Changing a minibinder against a JAB domain-containing protein

Our target is a JAB domain-containing protein from Hyphomicrobiales, possibly a single domain of it. Here is its sequence: MRIELALDIEPRLRTALHRAGSREIGGMLFAEQLAPARFRIIDFSLDPHSGSRTNFRRDPALHHAALTAFFDKTGRDFSRFNYLGEWHSHPSFPAQPSREDIDTMTDLVENGRSEITFALLLIVRLRFWMWMDYSMTAFAQGYPPHRARLANRII

The binder has 89 residues and starts out as: MAKLSDYMSEEDIKEFLEEMRKLREKAEEISKKTGVDPRKVYFELFYEKVGPGLSLEIVKAIFRVLAEHVGIEVSDEEVEKMYYEVRKR

Computed backbone of the complex, before any changes:
Amino acid sequence: MRIELALDIEPRLRTALHRAGSREIGGMLFAEQLAPARFRIIDFSLDPHSGSRTNFRRDPALHHAALTAFFDKTGRDFSRFNYLGEWHSHPSFPAQPSREDIDTMTDLVENGRSEITFALLLIVRLRFWMWMDYSMTAFAQGYPPHRARLANRII
Amino acid sequence: MAKLSDYMSEEDIKEFLEEMRKLREKAEEISKKTGVDPRKVYFELFYEKVGPGLSLEIVKAIFRVLAEHVGIEVSDEEVEKMYYEVRKR
């Protein structure tokens, strides 16, 4: 599986992280499917309740609204443009998923009531006003979580 | 030339330099596996962390100071070449 960021995503994330300072922020990841097992993250949402830990189940109404806005913007072409996962920041600790993060995402893809059988979790951390750390973890129904890398990144 | 102390506390500088030493170690490992010049790998790792949001002049200034602290010699011309090569990806 190959995941890349559209060119405007990292600058937009950096701006959001600068504005948030020590607050945890996050939202959803939205992507274009370029080919089988090839995705480009082209947008993300930012929960308006900044300063709380973000997960996909914390405020269903906000997740629904952001998802609807993305689908309206992309002409409801679900085979090409869709949800790909979640993101949030760890401003004060390592850019690694917590046990709660892993449990939440595992439940998302293993719960038989969800249409989602695959999702990414992107954790980001901005240090020293310019140093960006990230981790990306893939969750798939019937498989253990595994670390992924962004395409064209060495680490 | 900008000094790190203009932007960071001394404690943050110490932590930042430790991260750069870790990147150097990783660059040496990758270089051994790939045959690529370890200085080029080191710059690419550094650029992934800080460079996309900064101008050439700031990236160049920061990298030269950091490379000196970890014992890597690079010229301004070499850094500029690496910067433009990384941005073409």

The site includes an aromatic, hydrophobic stretch of the target, Phe128, Trp129, Met130, Trp131 and Met132, flanked by Arg127 and Asp133. It also takes in a helix carrying Glu10, Pro11 and Arg14, and the tail from Asn152 to Ile155. All structures and outcomes here are computed, and none is measured. Each variant is made from, and compared with, the best design so far, which we call the baseline. Replacements are always in the binder.

We begin with Glu44Arg, which is predicted to bind more tightly. In the binder's second helix, the glutamate rests against target Ile154. Arginine keeps that contact and adds a hydrogen bond to the backbone of target Asn152, while binder Lys49 now reaches target Ile155. A better grip on the tail may explain the gain, and this becomes the baseline.

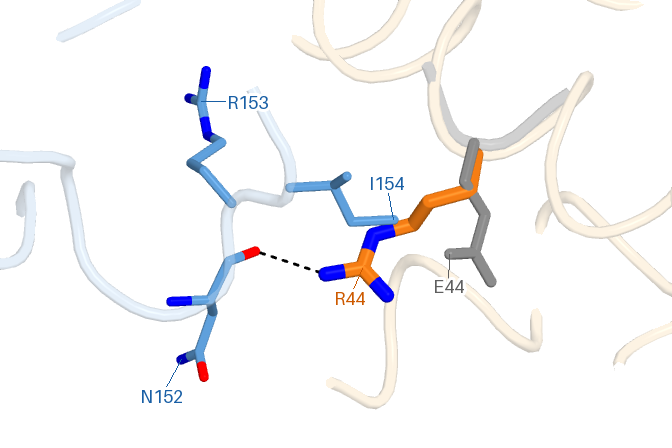
Glu44Arg, with the old side chain gray, the new one orange, and target Asn152, Arg153 and Ile154 blue. Only one of the repeated predictions is pictured each time, with dashes for its possible hydrogen bonds; the text goes by what most predictions agree on, which may be fewer bonds.

Glu19Phe + Glu48Lys + Lys49Glu + Leu54Phe is computed to be strongly unfavorable. No reliable complex emerges, so we reason from the old contacts. Binder Glu19 and Lys49 form salt bridges with target Arg127 and Asp133, respectively, and neither new side chain can do so. That is a plausible cost, though no single replacement can be blamed.

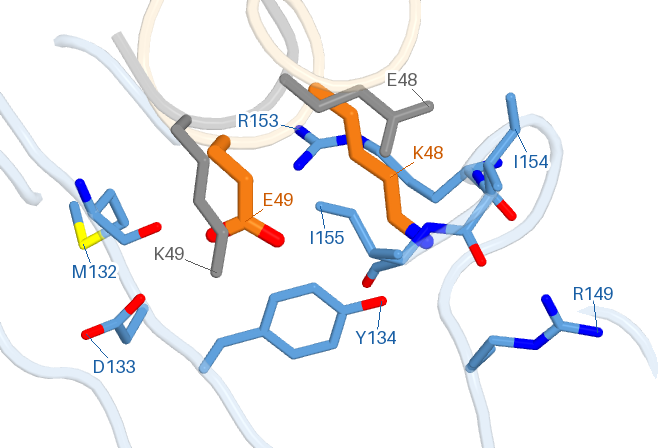
Lys49Glu + Glu48Lys laid onto the baseline pose, with target Asp133, Arg153 and Ile154.

Glu19Asp, in the first helix, is expected to make little difference. The shorter acid keeps the salt bridge to target Arg127, but leaves target Trp131 and sits near the like charge of Asp133. Packing shifts elsewhere may compensate. We keep the glutamate.

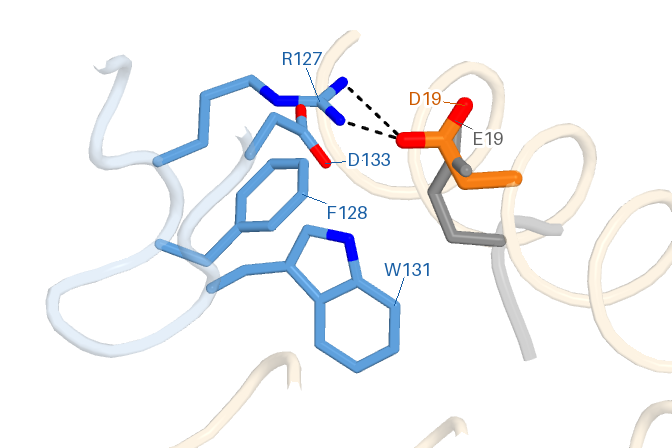
Glu19Asp with target Arg127, Trp131 and Asp133.

With Glu48Asp, predicted binding is about the same. The glutamate hydrogen-bonds to the backbone of target Ile154 and Ile155. Aspartate gives that up for a salt bridge to target Arg153, apparently an even trade, and is not carried forward.

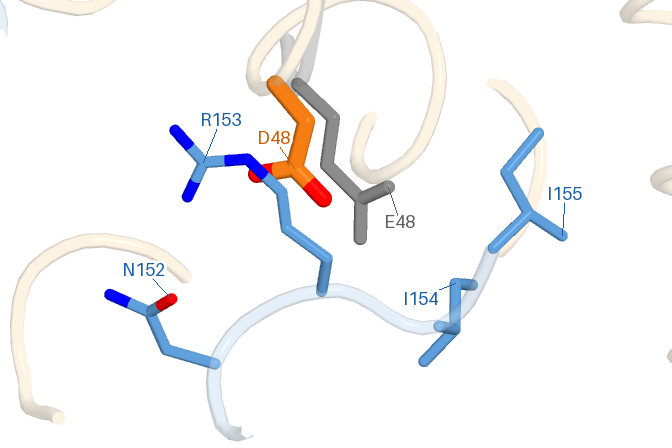
Glu48Asp beside target Arg153, Ile154 and Ile155.

Val50Tyr is predicted to bind far more weakly. The valine, at the end of the second helix, nestles against target Met130 and Trp131. With tyrosine the binder has no dependable placement, perhaps because a broad, rigid ring cannot fit there.

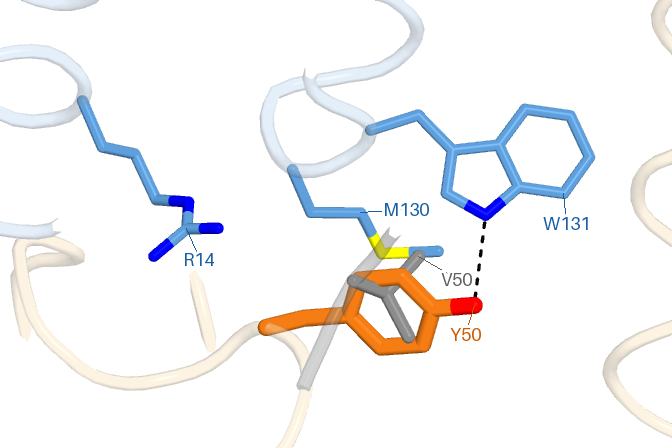
Val50Tyr with target Arg14, Met130 and Trp131.

Next, Lys26Leu + Arg44Phe + Glu48Asn + Ile62Met is expected to hurt badly. Binder positions 26 and 44 let go of the target's tail, and Asn48 only grazes target Ile154, so their hydrogen bonds to the tail disappear. Binder Met62 adds contact with target Met130, which seems too little to compensate.

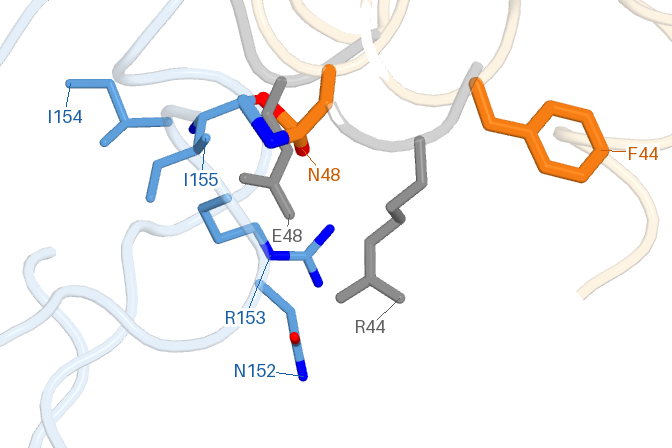
Glu48Asn + Arg44Phe beside target Asn152 through Ile155.

Leu23Lys is computed to be unfavorable. Both side chains lie against target Trp131 from the first helix, but lysine brings a charge to a surface that probably prefers plain hydrocarbon. Hydrogen bonds from binder Arg44 to target Asn152 and from binder Glu48 to target Ile155 also go.

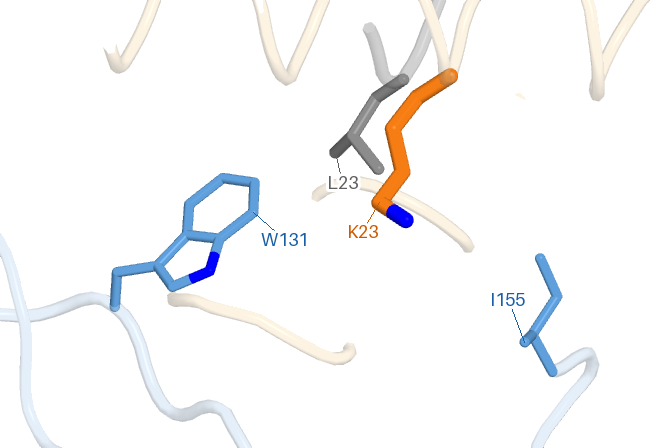
Leu23Lys with target Trp131 and Ile155.

Phe16Tyr + Leu23Pro + Glu48Asp + Arg89Gly is predicted to bind much more weakly. Its bound arrangement is uncertain. In the baseline, binder Phe16 and Leu23 both cover target Trp131, and proline may disrupt the helix carrying them. Glu48Asp alone is neutral, so suspicion falls on the others or on the combination.

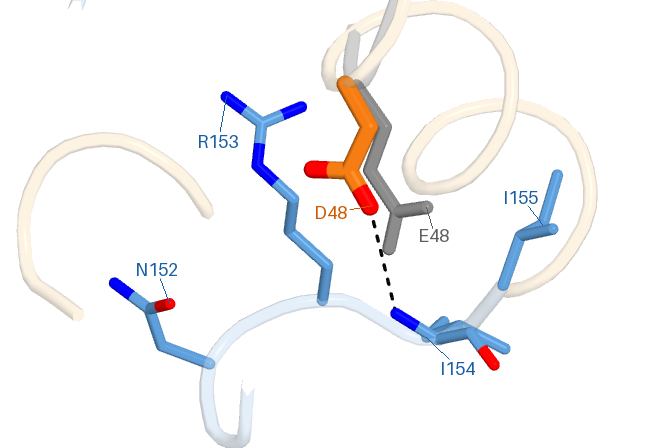
Glu48Asp in this variant, with target Asn152 through Ile155.

Lys22Glu + Arg44Phe + Leu45Glu is computed to be very unfavorable, and yields no trustworthy structure of the complex. Binder Leu45 normally meets target Ile154 and Ile155, unlikely partners for an acid. Phenylalanine also cannot make the arginine's hydrogen bond, so both losses may contribute.

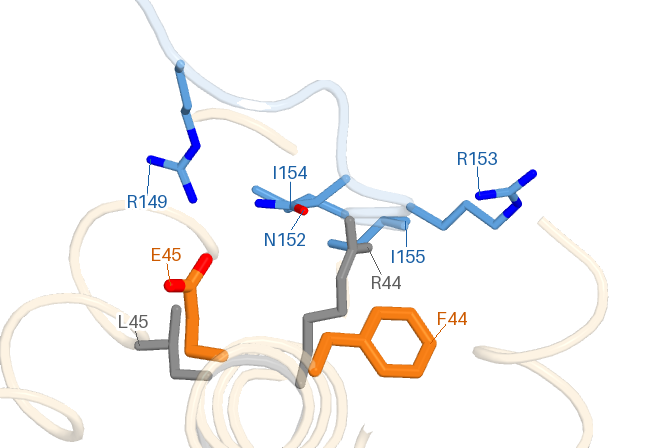
Arg44Phe + Leu45Glu with target Asn152, Ile154 and Ile155.

Tyr7Val + Met8Ile + Lys49Trp is expected to hurt a great deal. We cannot place this binder reliably. In the baseline, its Tyr7 and Met8 touch target Trp129 and Phe128, and its Lys49 pairs with target Asp133. Tryptophan removes that positive charge and adds bulk, which may be part of the problem.

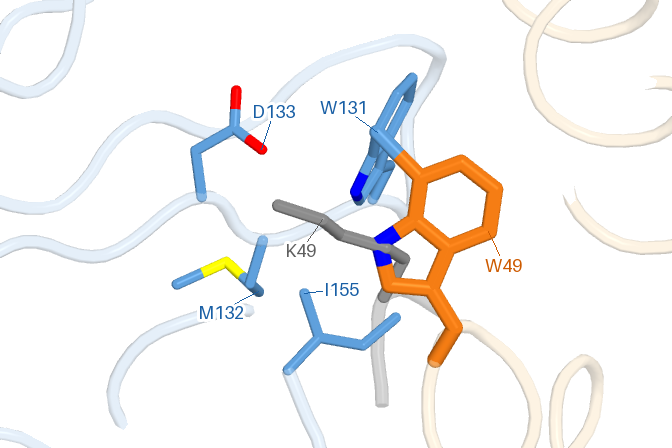
Lys49Trp with target Trp131, Met132 and Asp133.

For Val50Arg, the prediction is far weaker binding, with no clear bound position. A likely reason is that a long, charged side chain is a poor substitute for valine against the hydrophobic Met130 and Trp131 of the target.

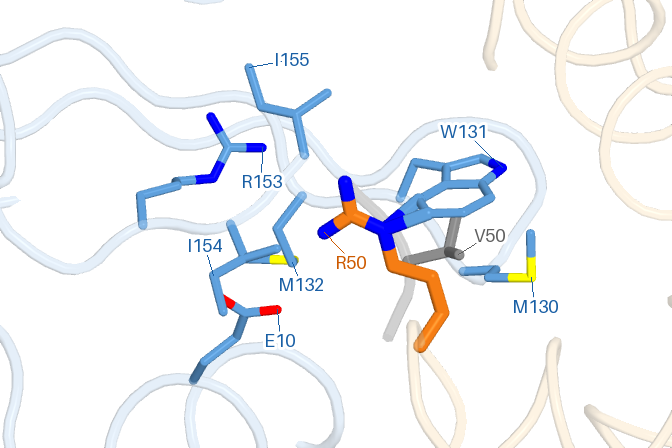
Val50Arg with target Met130, Trp131 and Met132.

Tyr7Ser + Arg44Gly + Lys49Arg + Val50Leu is computed to be highly unfavorable. Serine removes the ring that meets target Trp129, and glycine removes a side chain holding the target's tail. The other two replacements look conservative, but without a credible complex we cannot clear them.

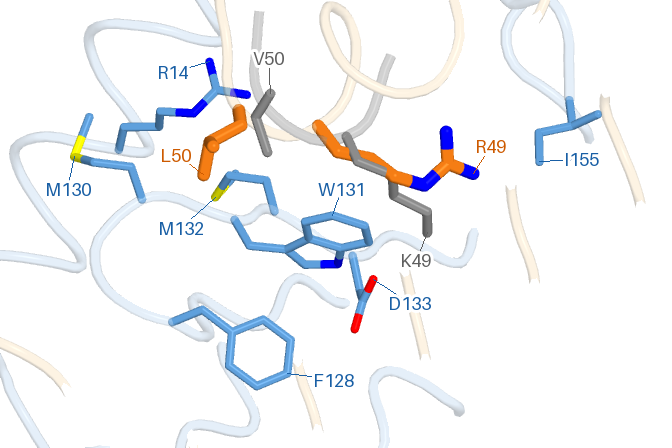
Lys49Arg + Val50Leu with target Met130, Trp131 and Asp133.

Glu19Ala is computed to be roughly neutral. Alanine still touches target Trp131 but loses the salt bridge to target Arg127, which suggests that this bridge is dispensable. The baseline stays as it is.

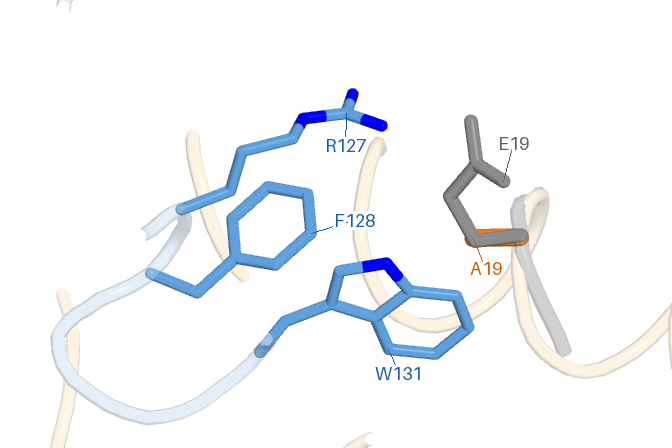
Glu19Ala with target Arg127, Phe128 and Trp131.

Glu15Phe + Arg44Met + Arg89Gln is expected neither to help nor to hurt. Binder position 15 moves from target Phe128 to Arg127 and Trp131, and binder Met44 stays against target Ile154. Hydrogen bonds to target Asn152 are lost, perhaps offset by the new aromatic packing. None of these replacements is kept.

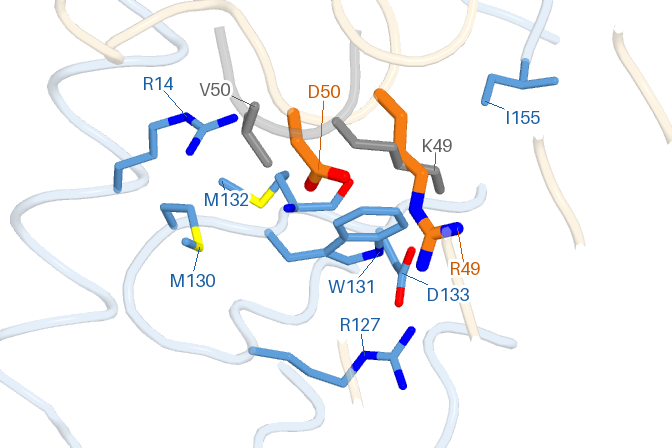
Lys49Arg + Val50Asp laid onto the baseline pose, with target Met130, Trp131 and Asp133.

Glu15Trp + Phe16Met + Lys49Arg + Val50Asp, tried just before that variant on the same baseline, is predicted to bind far more weakly. Its new contacts cannot be established. It removes the binder's Phe16 ring from target Phe128, Met130 and Trp131 and puts an acid at position 50, and either could spoil hydrophobic packing.

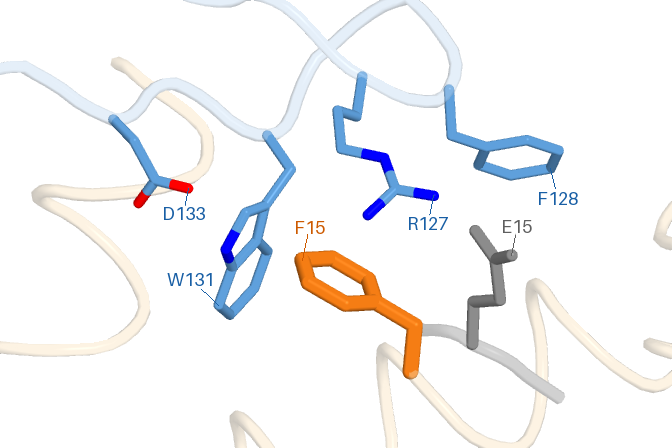
Glu15Phe with target Arg127, Phe128 and Trp131.

Val50Met + Gly53Gln + Ile58Ala is predicted to bind more tightly. Methionine keeps the valine's partners and extends to target Trp129. Glutamine, in the following loop, lies against target Pro11, Arg14 and Met130 and hydrogen-bonds to the Pro11 backbone, where glycine merely brushes Arg14. Alanine makes faint contact with target Trp129. Wider coverage probably helps, though the credit belongs to the group, which enters the baseline.

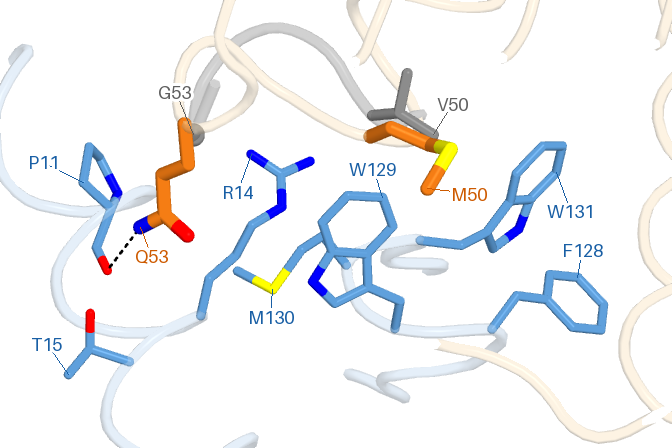
Val50Met + Gly53Gln with target Pro11, Arg14 and Trp129 through Trp131.

Tyr42His + Leu54Ile + His69Asn + Met82Leu is computed to be favorable and is also kept. Of these positions only 54 touches the target, where isoleucine retains Trp129 and loses Met130. Binder Ala58 settles against target Trp129, while binder Gln53 leaves target Arg14. These contacts do not clearly explain the gain.

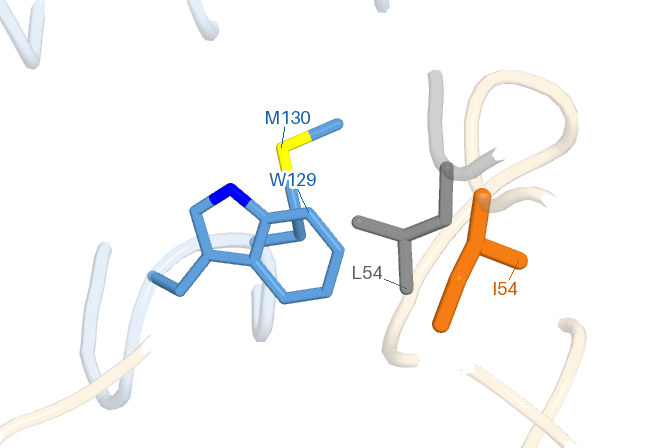
Leu54Ile with target Trp129 and Met130.

The best design therefore carries Tyr42His + Glu44Arg + Val50Met + Gly53Gln + Leu54Ile + Ile58Ala + His69Asn + Met82Leu. Its interface is modelled with confidence, and it is predicted to bind far more tightly than the start. Its sequence is: MAKLSDYMSEEDIKEFLEEMRKLREKAEEISKKTGVDPRKVHFRLFYEKMGPQISLEAVKAIFRVLAENVGIEVSDEEVEKLYYEVRKR

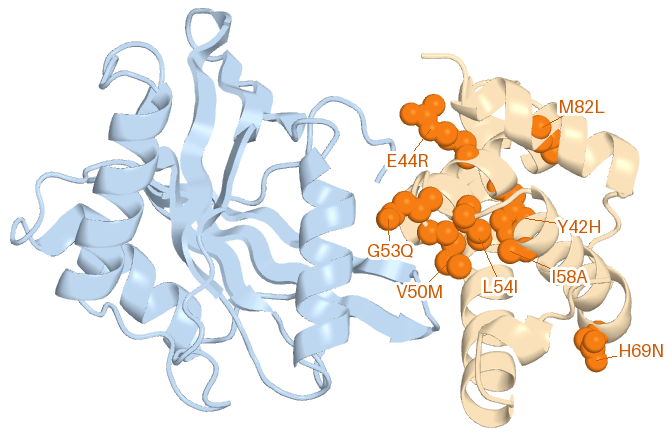
The whole final complex, with the target pale blue, the binder pale orange and the changed side chains as orange spheres.

So what does this target want? The predictions favor hydrophobic cover for its Phe128 to Trp131 stretch, supplied by binder Tyr7, Met8, Phe16, Met20, Leu23, Met50, Ile54 and Ala58, with Gln53 reaching toward target Pro11. They favor keeping binder Lys49 opposite target Asp133 and binder Leu45 against the tail, although these two are only changed in groups. At binder position 48, either acid serves. Arginine at 44 is expected to help when introduced, but makes no steady contact in the final complex, and position 19 tolerates aspartate or alanine. The clearest things to avoid, by these predictions, are lysine at 23 and tyrosine or arginine at 50, where nonpolar side chains of moderate size appear to suit target Trp131.